Scientist: The target is a C2 domain-containing protein from Fabaceae, with this sequence: MGESSGTSLEITVISCENLRVTEDPYVVVRAESLNCFTTKMAKDSGSNNSSLFSWNEKAMLKLPVHARSITFEVQCNRFKAVRPVGVARVAVSDFLAGGPPGNSVHVSSCRLRDWEGKDNGVIRFAVRVVPP

The starting minibinder is: SLEEKAEKVLEKAKKLAEKYPELKKLVKEEKAKFLASLEPKNLTKDEIEWRIWFHSNQLRYLKMMEILRIRRKENQ

This is the structural model for those sequences.
Amino acid sequence: MGESSGTSLEITVISCENLRVTEDPYVVVRAESLNCFTTKMAKDSGSNNSSLFSWNEKAMLKLPVHARSITFEVQCNRFKAVRPVGVARVAVSDFLAGGPPGNSVHVSSCRLRDWEGKDNGVIRFAVRVVPP
Amino acid sequence: SLEEKAEKVLEKAKKLAEKYPELKKLVKEEKAKFLASLEPKNLTKDEIEWRIWFHSNQLRYLKMMEILRIRRKENQ
Repeated sequence: MGESSGTSLEITVISCENLRVTEDPYVVVRAESLNCFTTKMAKDSGSNNSSLFSWNEKAMLKLPVHARSITFEVQCNRFKAVRPVGVARVAVSDFLAGGPPGNSVHVSSCRLRDWEGKDNGVIRFAVRVVPP
Repeated sequence: SLEEKAEKVLEKAKKLAEKYPELKKLVKEEKAKFLASLEPKNLTKDEIEWRIWFHSNQLRYLKMMEILRIRRKENQ
């Protein structure tokens, strides 16, 4: 038998609150591999005091055997040589701890930080570890 | 150390630009952003660690996209 397979994750990119952007944002989800998932752009549906961008987009992402983190990179314009407006780095151990994979969905939030390390929004997402 | 980690980012950038000529401009830009990000004198350890990780991650992303581009061309 060849090498072990990686873990498959069902990731839902739900929304982002209080994100400061100049253009409609989208999210790129990466698992330390060539595989990634990119959402459509979203419009601000928030109030005068806070922004809310909602995607509610789901995808399957294969997690390499030795991957330690998943990243959510929020971006605005792919044609500019620009940094992401915010990045969330989520440790794989945060959703693999506590037992075997199953049908339970882990909903979580994580701070987005810009290149300086300053807060720029909070991303809300869900992860389900898909049984082999 | 943080200095050693920062030097590893610069070495990664150098090697990436040497190995993948199509990335030279983008890598040069990312290296410049990285160096500028470390110029302030009052950065906390957490801020420095984040900036090191952030730019290392951006270089990794550039590498991954170039590898994908090459693989698509080879499969034509």

All structures and effects here come from computation, not from experiment.

Should W53N+F54V go into affinity maturation?

Colleague: No, it is predicted to undermine binding, so the start remains the running best. In the binder's third helix, W53 lies against target T71, V87 and R89, and F54 against target R83, P84, V87 and W115. The variant has no reliable pose, probably because smaller side chains cannot cover this largely nonpolar surface.

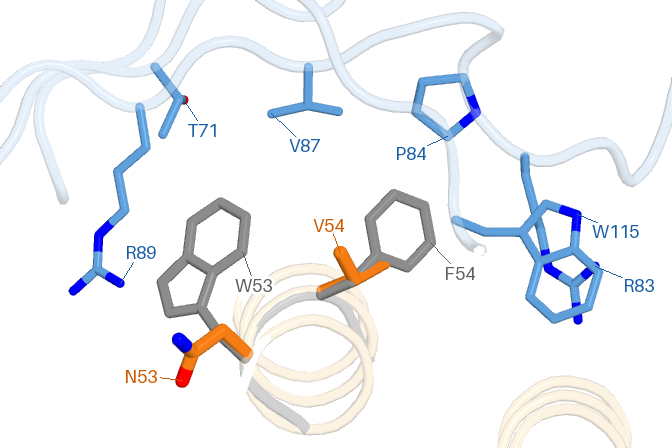
W53N+F54V overlaid on the earlier pose near target V87, R89 and W115, with old side chains gray, new ones orange and target residues blue. Dashes in these pictures mark polar contacts in a single prediction; the discussion ignores those that don't recur across predictions.

Scientist: Would the R60D variant bind less well than the running best?

Colleague: No, it is predicted to bind far better and becomes the running best. On helix 3, R60 has no stable contact, and D60 only grazes target R30. However, binder N57 gains a hydrogen bond to R30, and binder M64 trades target S33 for C36. Removing a positive charge near R30 may relieve repulsion.

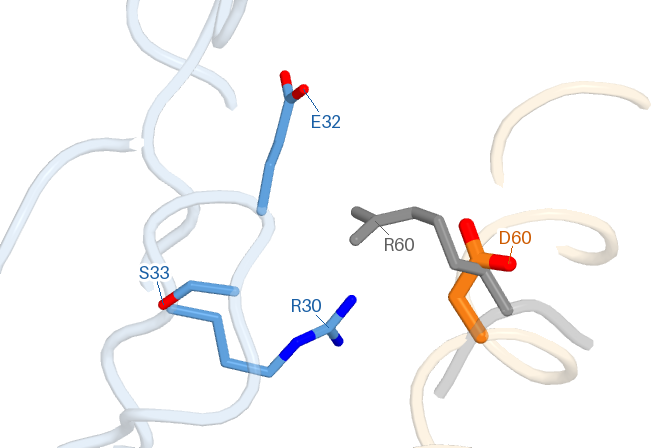
R60D with target R30, E32 and S33.

Scientist: Is binding with D60S tighter, looser or the same?

Colleague: About the same, by prediction, so D60 stays. Serine grazes target R30 just as aspartate does. That suggests the previous gain owes more to losing arginine than to adding an acid.

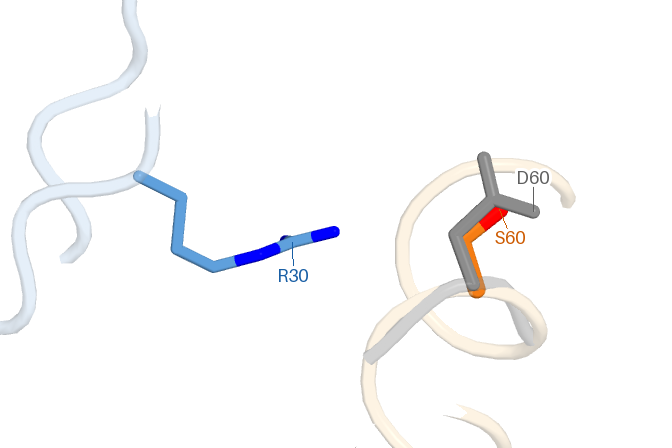
D60S with target R30.

Scientist: What happens when the binder carries K33R?

Colleague: Predicted binding stays level, and the mutation is set aside. K33, on helix 2, rests against target R83 despite their like charges. The arginine has no lasting contact, so lost packing and relieved repulsion may cancel.

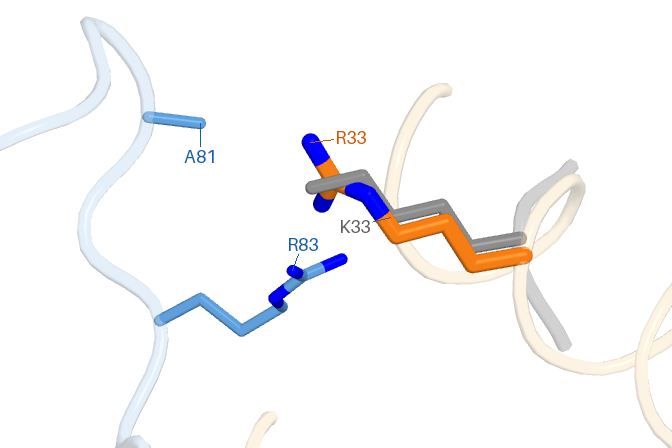
K33R with target A81 and R83.

Scientist: Verdict on R51H+N57Q?

Colleague: Strongly detrimental in the prediction, so it is dropped. On helix 3, R51 lies against target loop residue E116, while N57 hydrogen-bonds to target R30 and E73. No dependable pose remains. Histidine gives up reach and charge, and glutamine moves the amide outward; either could be responsible.

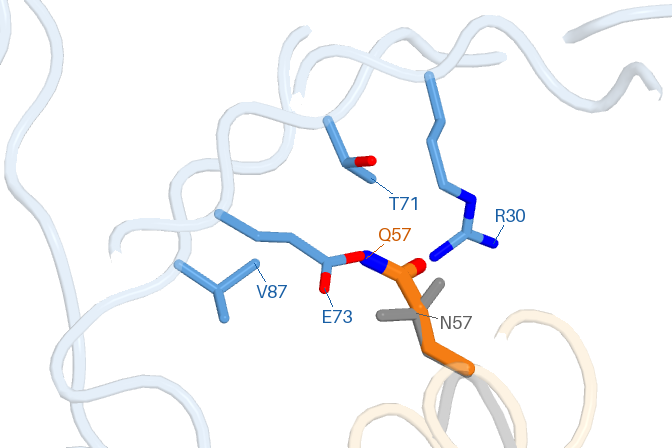
N57Q overlaid on the earlier pose, with target R30, T71, E73 and V87.

Scientist: Should R51F+M64E go into affinity maturation?

Colleague: No, it is expected to undermine binding severely, and the variant cannot be placed with confidence. Binder R51 meets target E116, and M64, further along helix 3, nestles against target R30, L34 and C36. Phenylalanine removes a positive charge beside an acid, while glutamate brings charge to a partly greasy spot. Their effects cannot be separated.

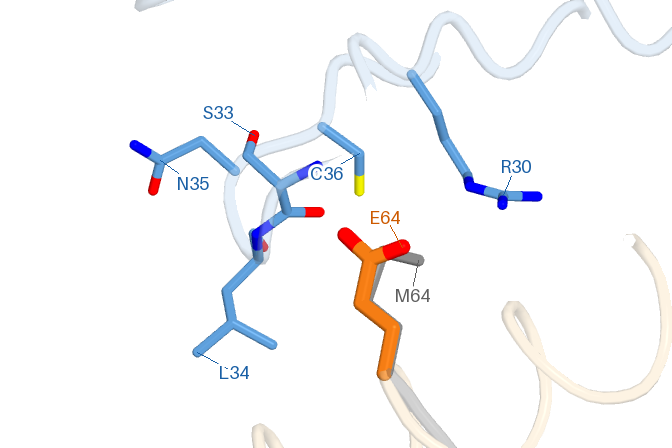
M64E overlaid on the earlier pose, with target R30, L34 and C36.

Scientist: Would D60E+R71S bind less well than the running best?

Colleague: Yes, less well in the model, so neither is kept. E60 brushes target R30 as D60 does. Late in helix 3, serine loses R71's faint touch on target L34, while binder Y61 gains a hydrogen bond to target Q75. These contacts do not explain the decline.

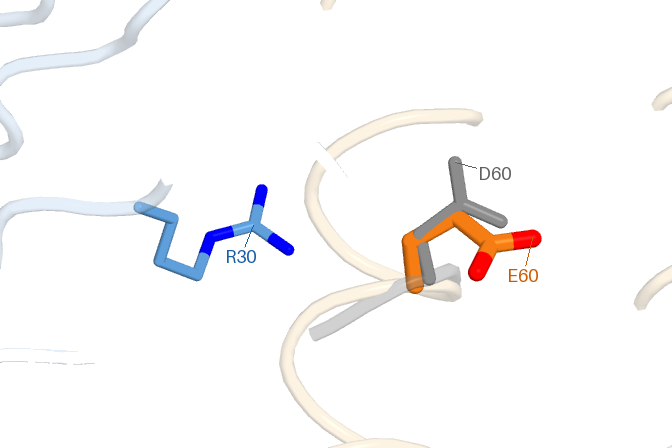
D60E with target R30.

Scientist: Tighter, looser or the same with M65R?

Colleague: Computed binding is about the same, and M65 stays. Neither side chain at this helix 3 position engages the target consistently, which probably explains why the new charge matters little.

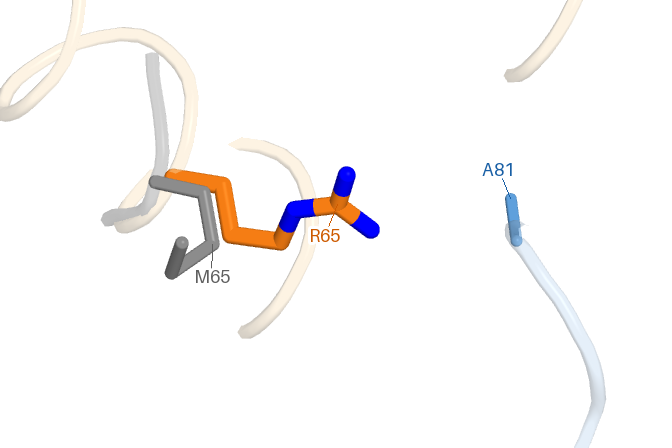
M65R with target A81.

Scientist: What happens to binding with L26K?

Colleague: It is expected to stay level, leaving the running best unchanged. L26, on helix 2, only skims target A81, and lysine finds no regular partner. There seems to be little to lose.

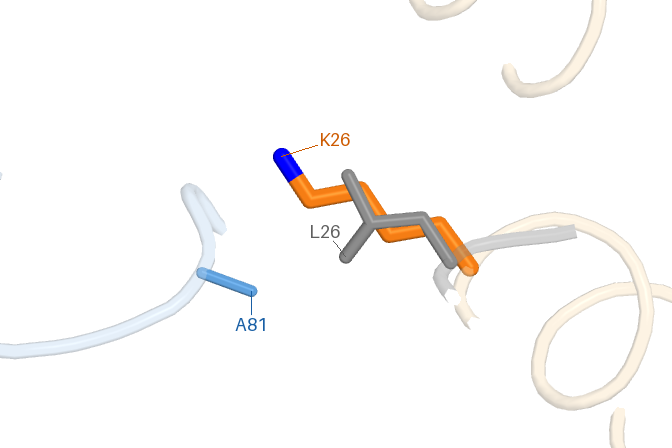
L26K with target A81.

Scientist: Verdict on W53I?

Colleague: Predicted to be highly detrimental, so W53 stays. The binder's tryptophan spreads across target strand residues T71, V87 and R89, and with isoleucine no convincing pose emerges. Being hydrophobic is apparently not enough: a branched side chain may be a poor substitute for a flat ring.

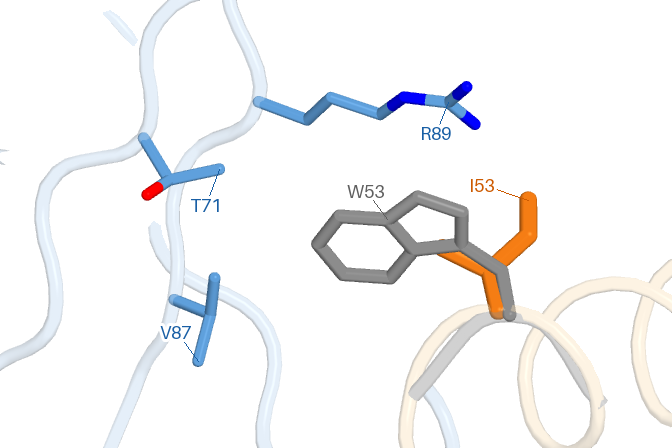
W53I overlaid on the earlier pose, with target T71, V87 and R89.

Scientist: Should K33R+W53F go into affinity maturation?

Colleague: Yes, it is predicted to boost binding and becomes the running best. Binder F53 keeps target V87 and R89 but lets go of T71, and binder R33 sits against target R83 as lysine did. Binder L26 settles onto target A81, and N57 gains a backbone hydrogen bond with target R30. Since K33R alone is neutral, the smaller aromatic ring is the likelier cause, though the two may cooperate.

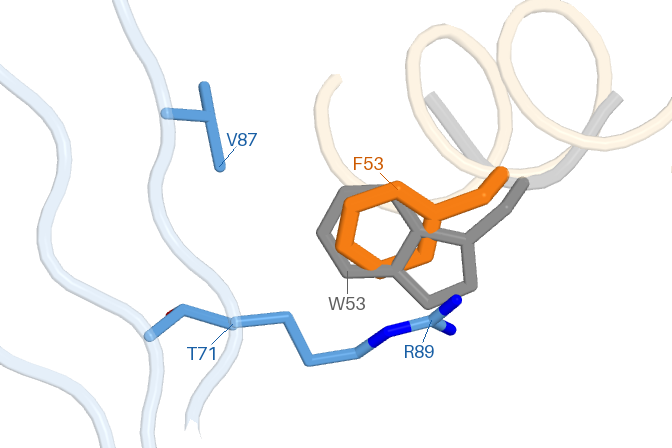
W53F with target T71, V87 and R89.

Scientist: Would L26F+L68M bind less well than the running best?

Colleague: Yes, it is modelled as weaker and is discarded. Phenylalanine loses binder L26's packing against target A81, while M68, on helix 3, grazes target C36 just as leucine does. The ring may fit poorly, but neither mutation is isolated.

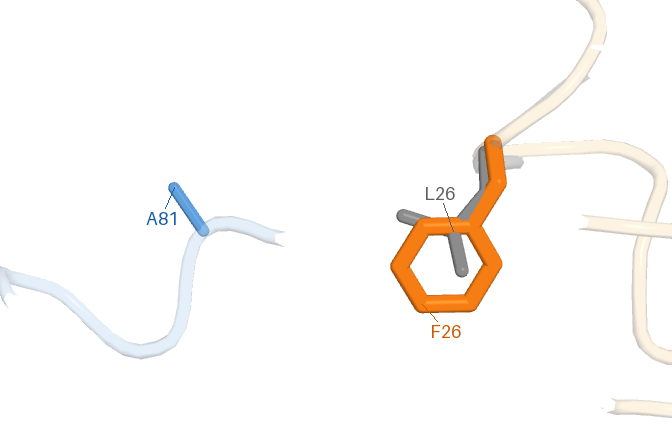
L26F with target A81.

Scientist: Tighter, looser or the same with W50E+D60Q?

Colleague: Much looser by prediction, with no trustworthy pose, so it goes no further. W50, early in helix 3, packs against target V87, R113 and G117 and hydrogen-bonds to the backbone of D114. Glutamate can supply neither that broad surface nor the ring's hydrogen-bond donor. Binder D60 only brushes target R30, so W50E is the stronger suspect, although D60Q may contribute.

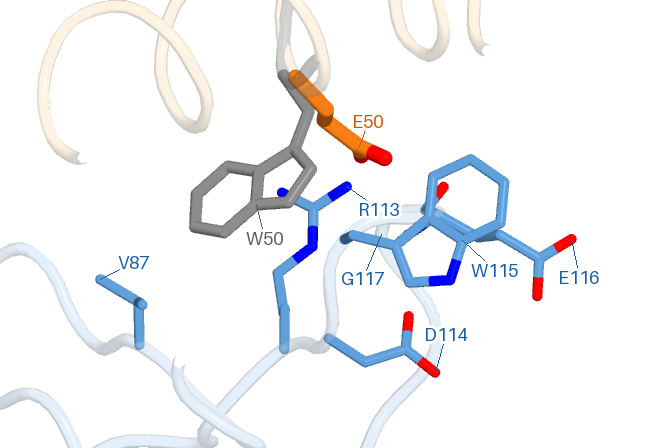
W50E overlaid on the earlier pose, with target V87, R113, D114 and G117.

Scientist: What happens when the binder carries Q58F+Y61V?

Colleague: Predicted binding improves, making this the running best. On helix 3, Q58's hydrogen bond to the backbone of target V82 gives way to a ring lying on V82 and P84. V61 keeps target V28 but loses the tyrosine's packing and hydrogen bond with Q75. Binder D60 now forms a salt bridge with target R30, while L26's contact with A81 and N57's backbone bond disappear. Covering nonpolar surface may outweigh those losses.

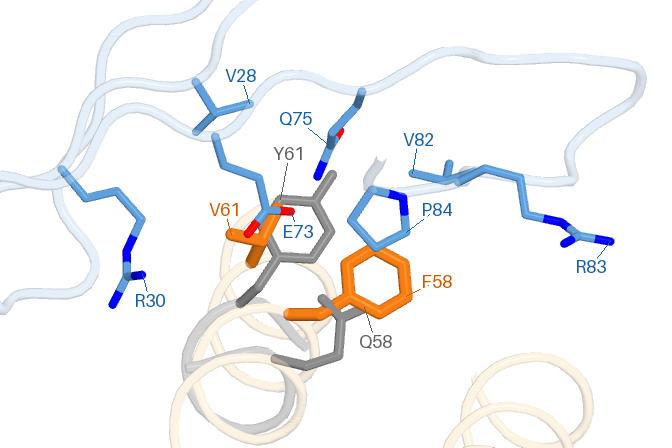
Q58F+Y61V with target V28, Q75, V82 and P84.

Scientist: Verdict on L26N+M64A?

Colleague: Beneficial in the prediction, and it becomes the running best. Binder L26 has no stable partner by now, whereas N26 hydrogen-bonds to the backbone of target V82. A64 retains target L34 and gives up C36. Binder L62 also comes to rest on V82, while F53 loses a contact with target T71. The new bond, the reduced bulk or both could help.

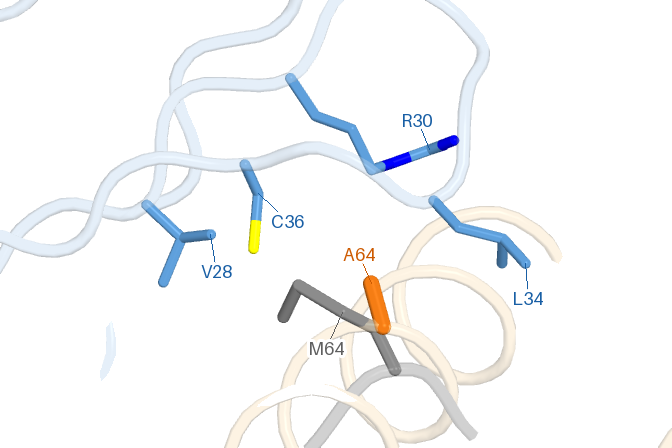
M64A with target V28, R30, L34 and C36.

Scientist: Should A64Q go into affinity maturation?

Colleague: No, it is expected to weaken binding, so A64 stays. Glutamine reaches target C36 as well as L34, but binder N26 and L62 both lose their hold on target V82. A longer side chain here may shift the binder enough to cost contacts elsewhere.

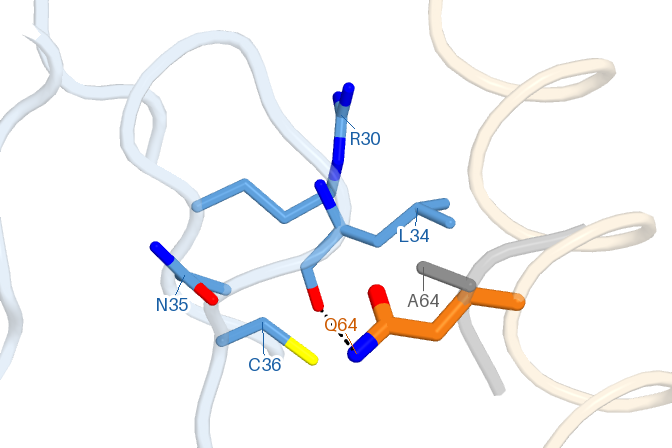
A64Q with target R30, L34 and C36.

Scientist: Would V61D+L68M bind less well than the running best?

Colleague: Yes, it is predicted to be weaker and is not kept. Binder D61 gives up packing on target V28 for a salt bridge with R30, displacing D60's and lying close to the like-charged target E73. Binder residue 68 shifts its light touch from target C36 to L34. Binder F53, F54 and F58 gain packing, but N26 and L62 lose target V82. An acid beside E73 is a plausible cost, though L68M may share the blame.

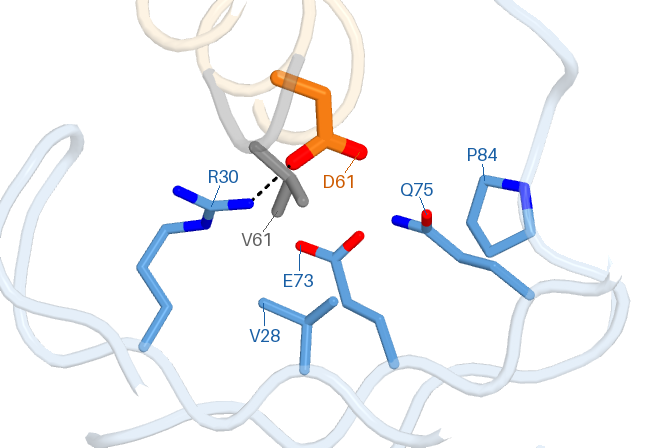
V61D with target V28, R30 and E73.

Scientist: Tighter, looser or the same with V61Y?

Colleague: About the same in the model, so V61 stays. Tyrosine keeps target V28 and restores packing and a hydrogen bond with Q75, and binder N57 regains its backbone bond with target R30. In exchange, binder D60's salt bridge goes, as do the N26 and L62 contacts with target V82. This even trade suggests that Q58F supplies most of the earlier pair's gain.

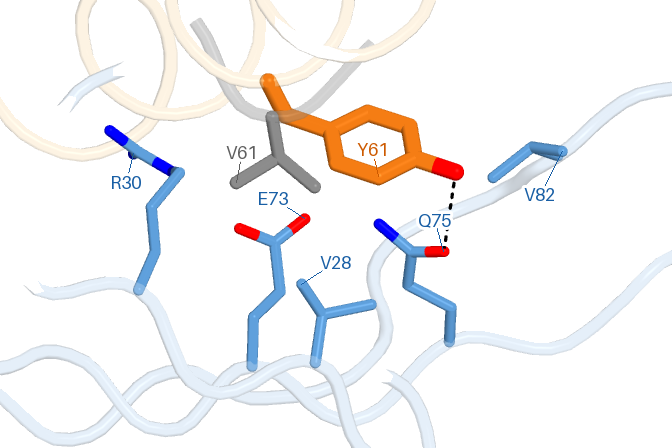
V61Y with target V28, R30, Q75 and V82.

Scientist: What happens to binding with E29Q+R51H?

Colleague: It is predicted to deteriorate sharply, with no credible pose, so both are dropped. E29, on helix 2, has no persistent target contact, while binder R51 lies against target W115 and E116. Every variant replacing R51 fares badly, which points to that arginine, although it is never mutated alone.

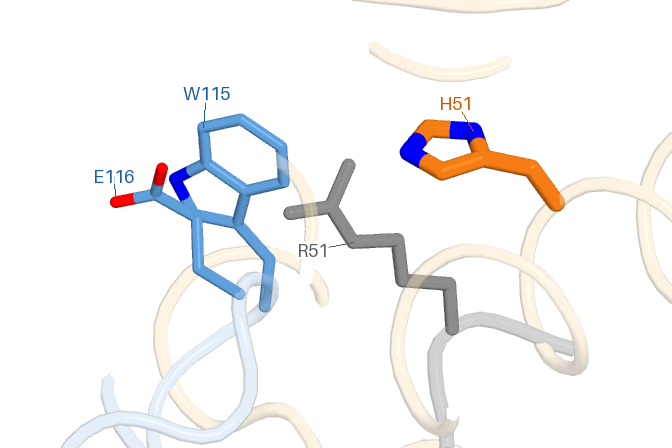
R51H overlaid on the earlier pose, with target W115 and E116.

Scientist: Which design is best overall?

Colleague: The one carrying L26N+K33R+W53F+Q58F+R60D+Y61V+M64A. It has a confidently modelled interface and is predicted to bind far better than the start. Its sequence is: SLEEKAEKVLEKAKKLAEKYPELKKNVKEEKARFLASLEPKNLTKDEIEWRIFFHSNFLDVLKAMEILRIRRKENQ

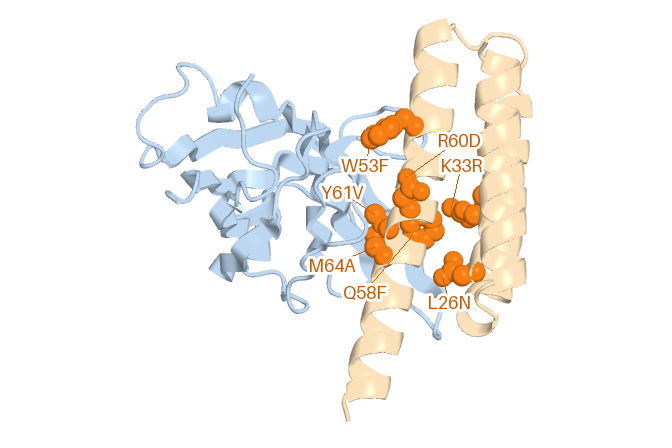
The final complex, with the target pale blue, the binder pale orange and side chains that differ from the start as orange spheres.

Scientist: So what does this target want from a binder?

Colleague: The predictions favor an aromatic face on helix 3. Binder W50, F53 and F54 surround target V87, with W50 also bonding to the D114 backbone, and F58 covers target V82 and P84. Position 53 appears to need a ring, preferably phenylalanine. Around that core, they favor keeping binder R51 against target W115 and E116, and binder N57 bonded to target R30. Position 60 suits a short, non-positive residue such as aspartate or serine. Position 61 accepts valine or tyrosine over target V28, alanine suits 64 beside target L34, and asparagine at 26 can reach the target V82 backbone.

They argue against arginine at 60, isoleucine at 53 and glutamine at 64. Less certainly, because the evidence comes from paired mutations, they also disfavor replacing W50, F54 or R51, or placing an acid at 61 or 64.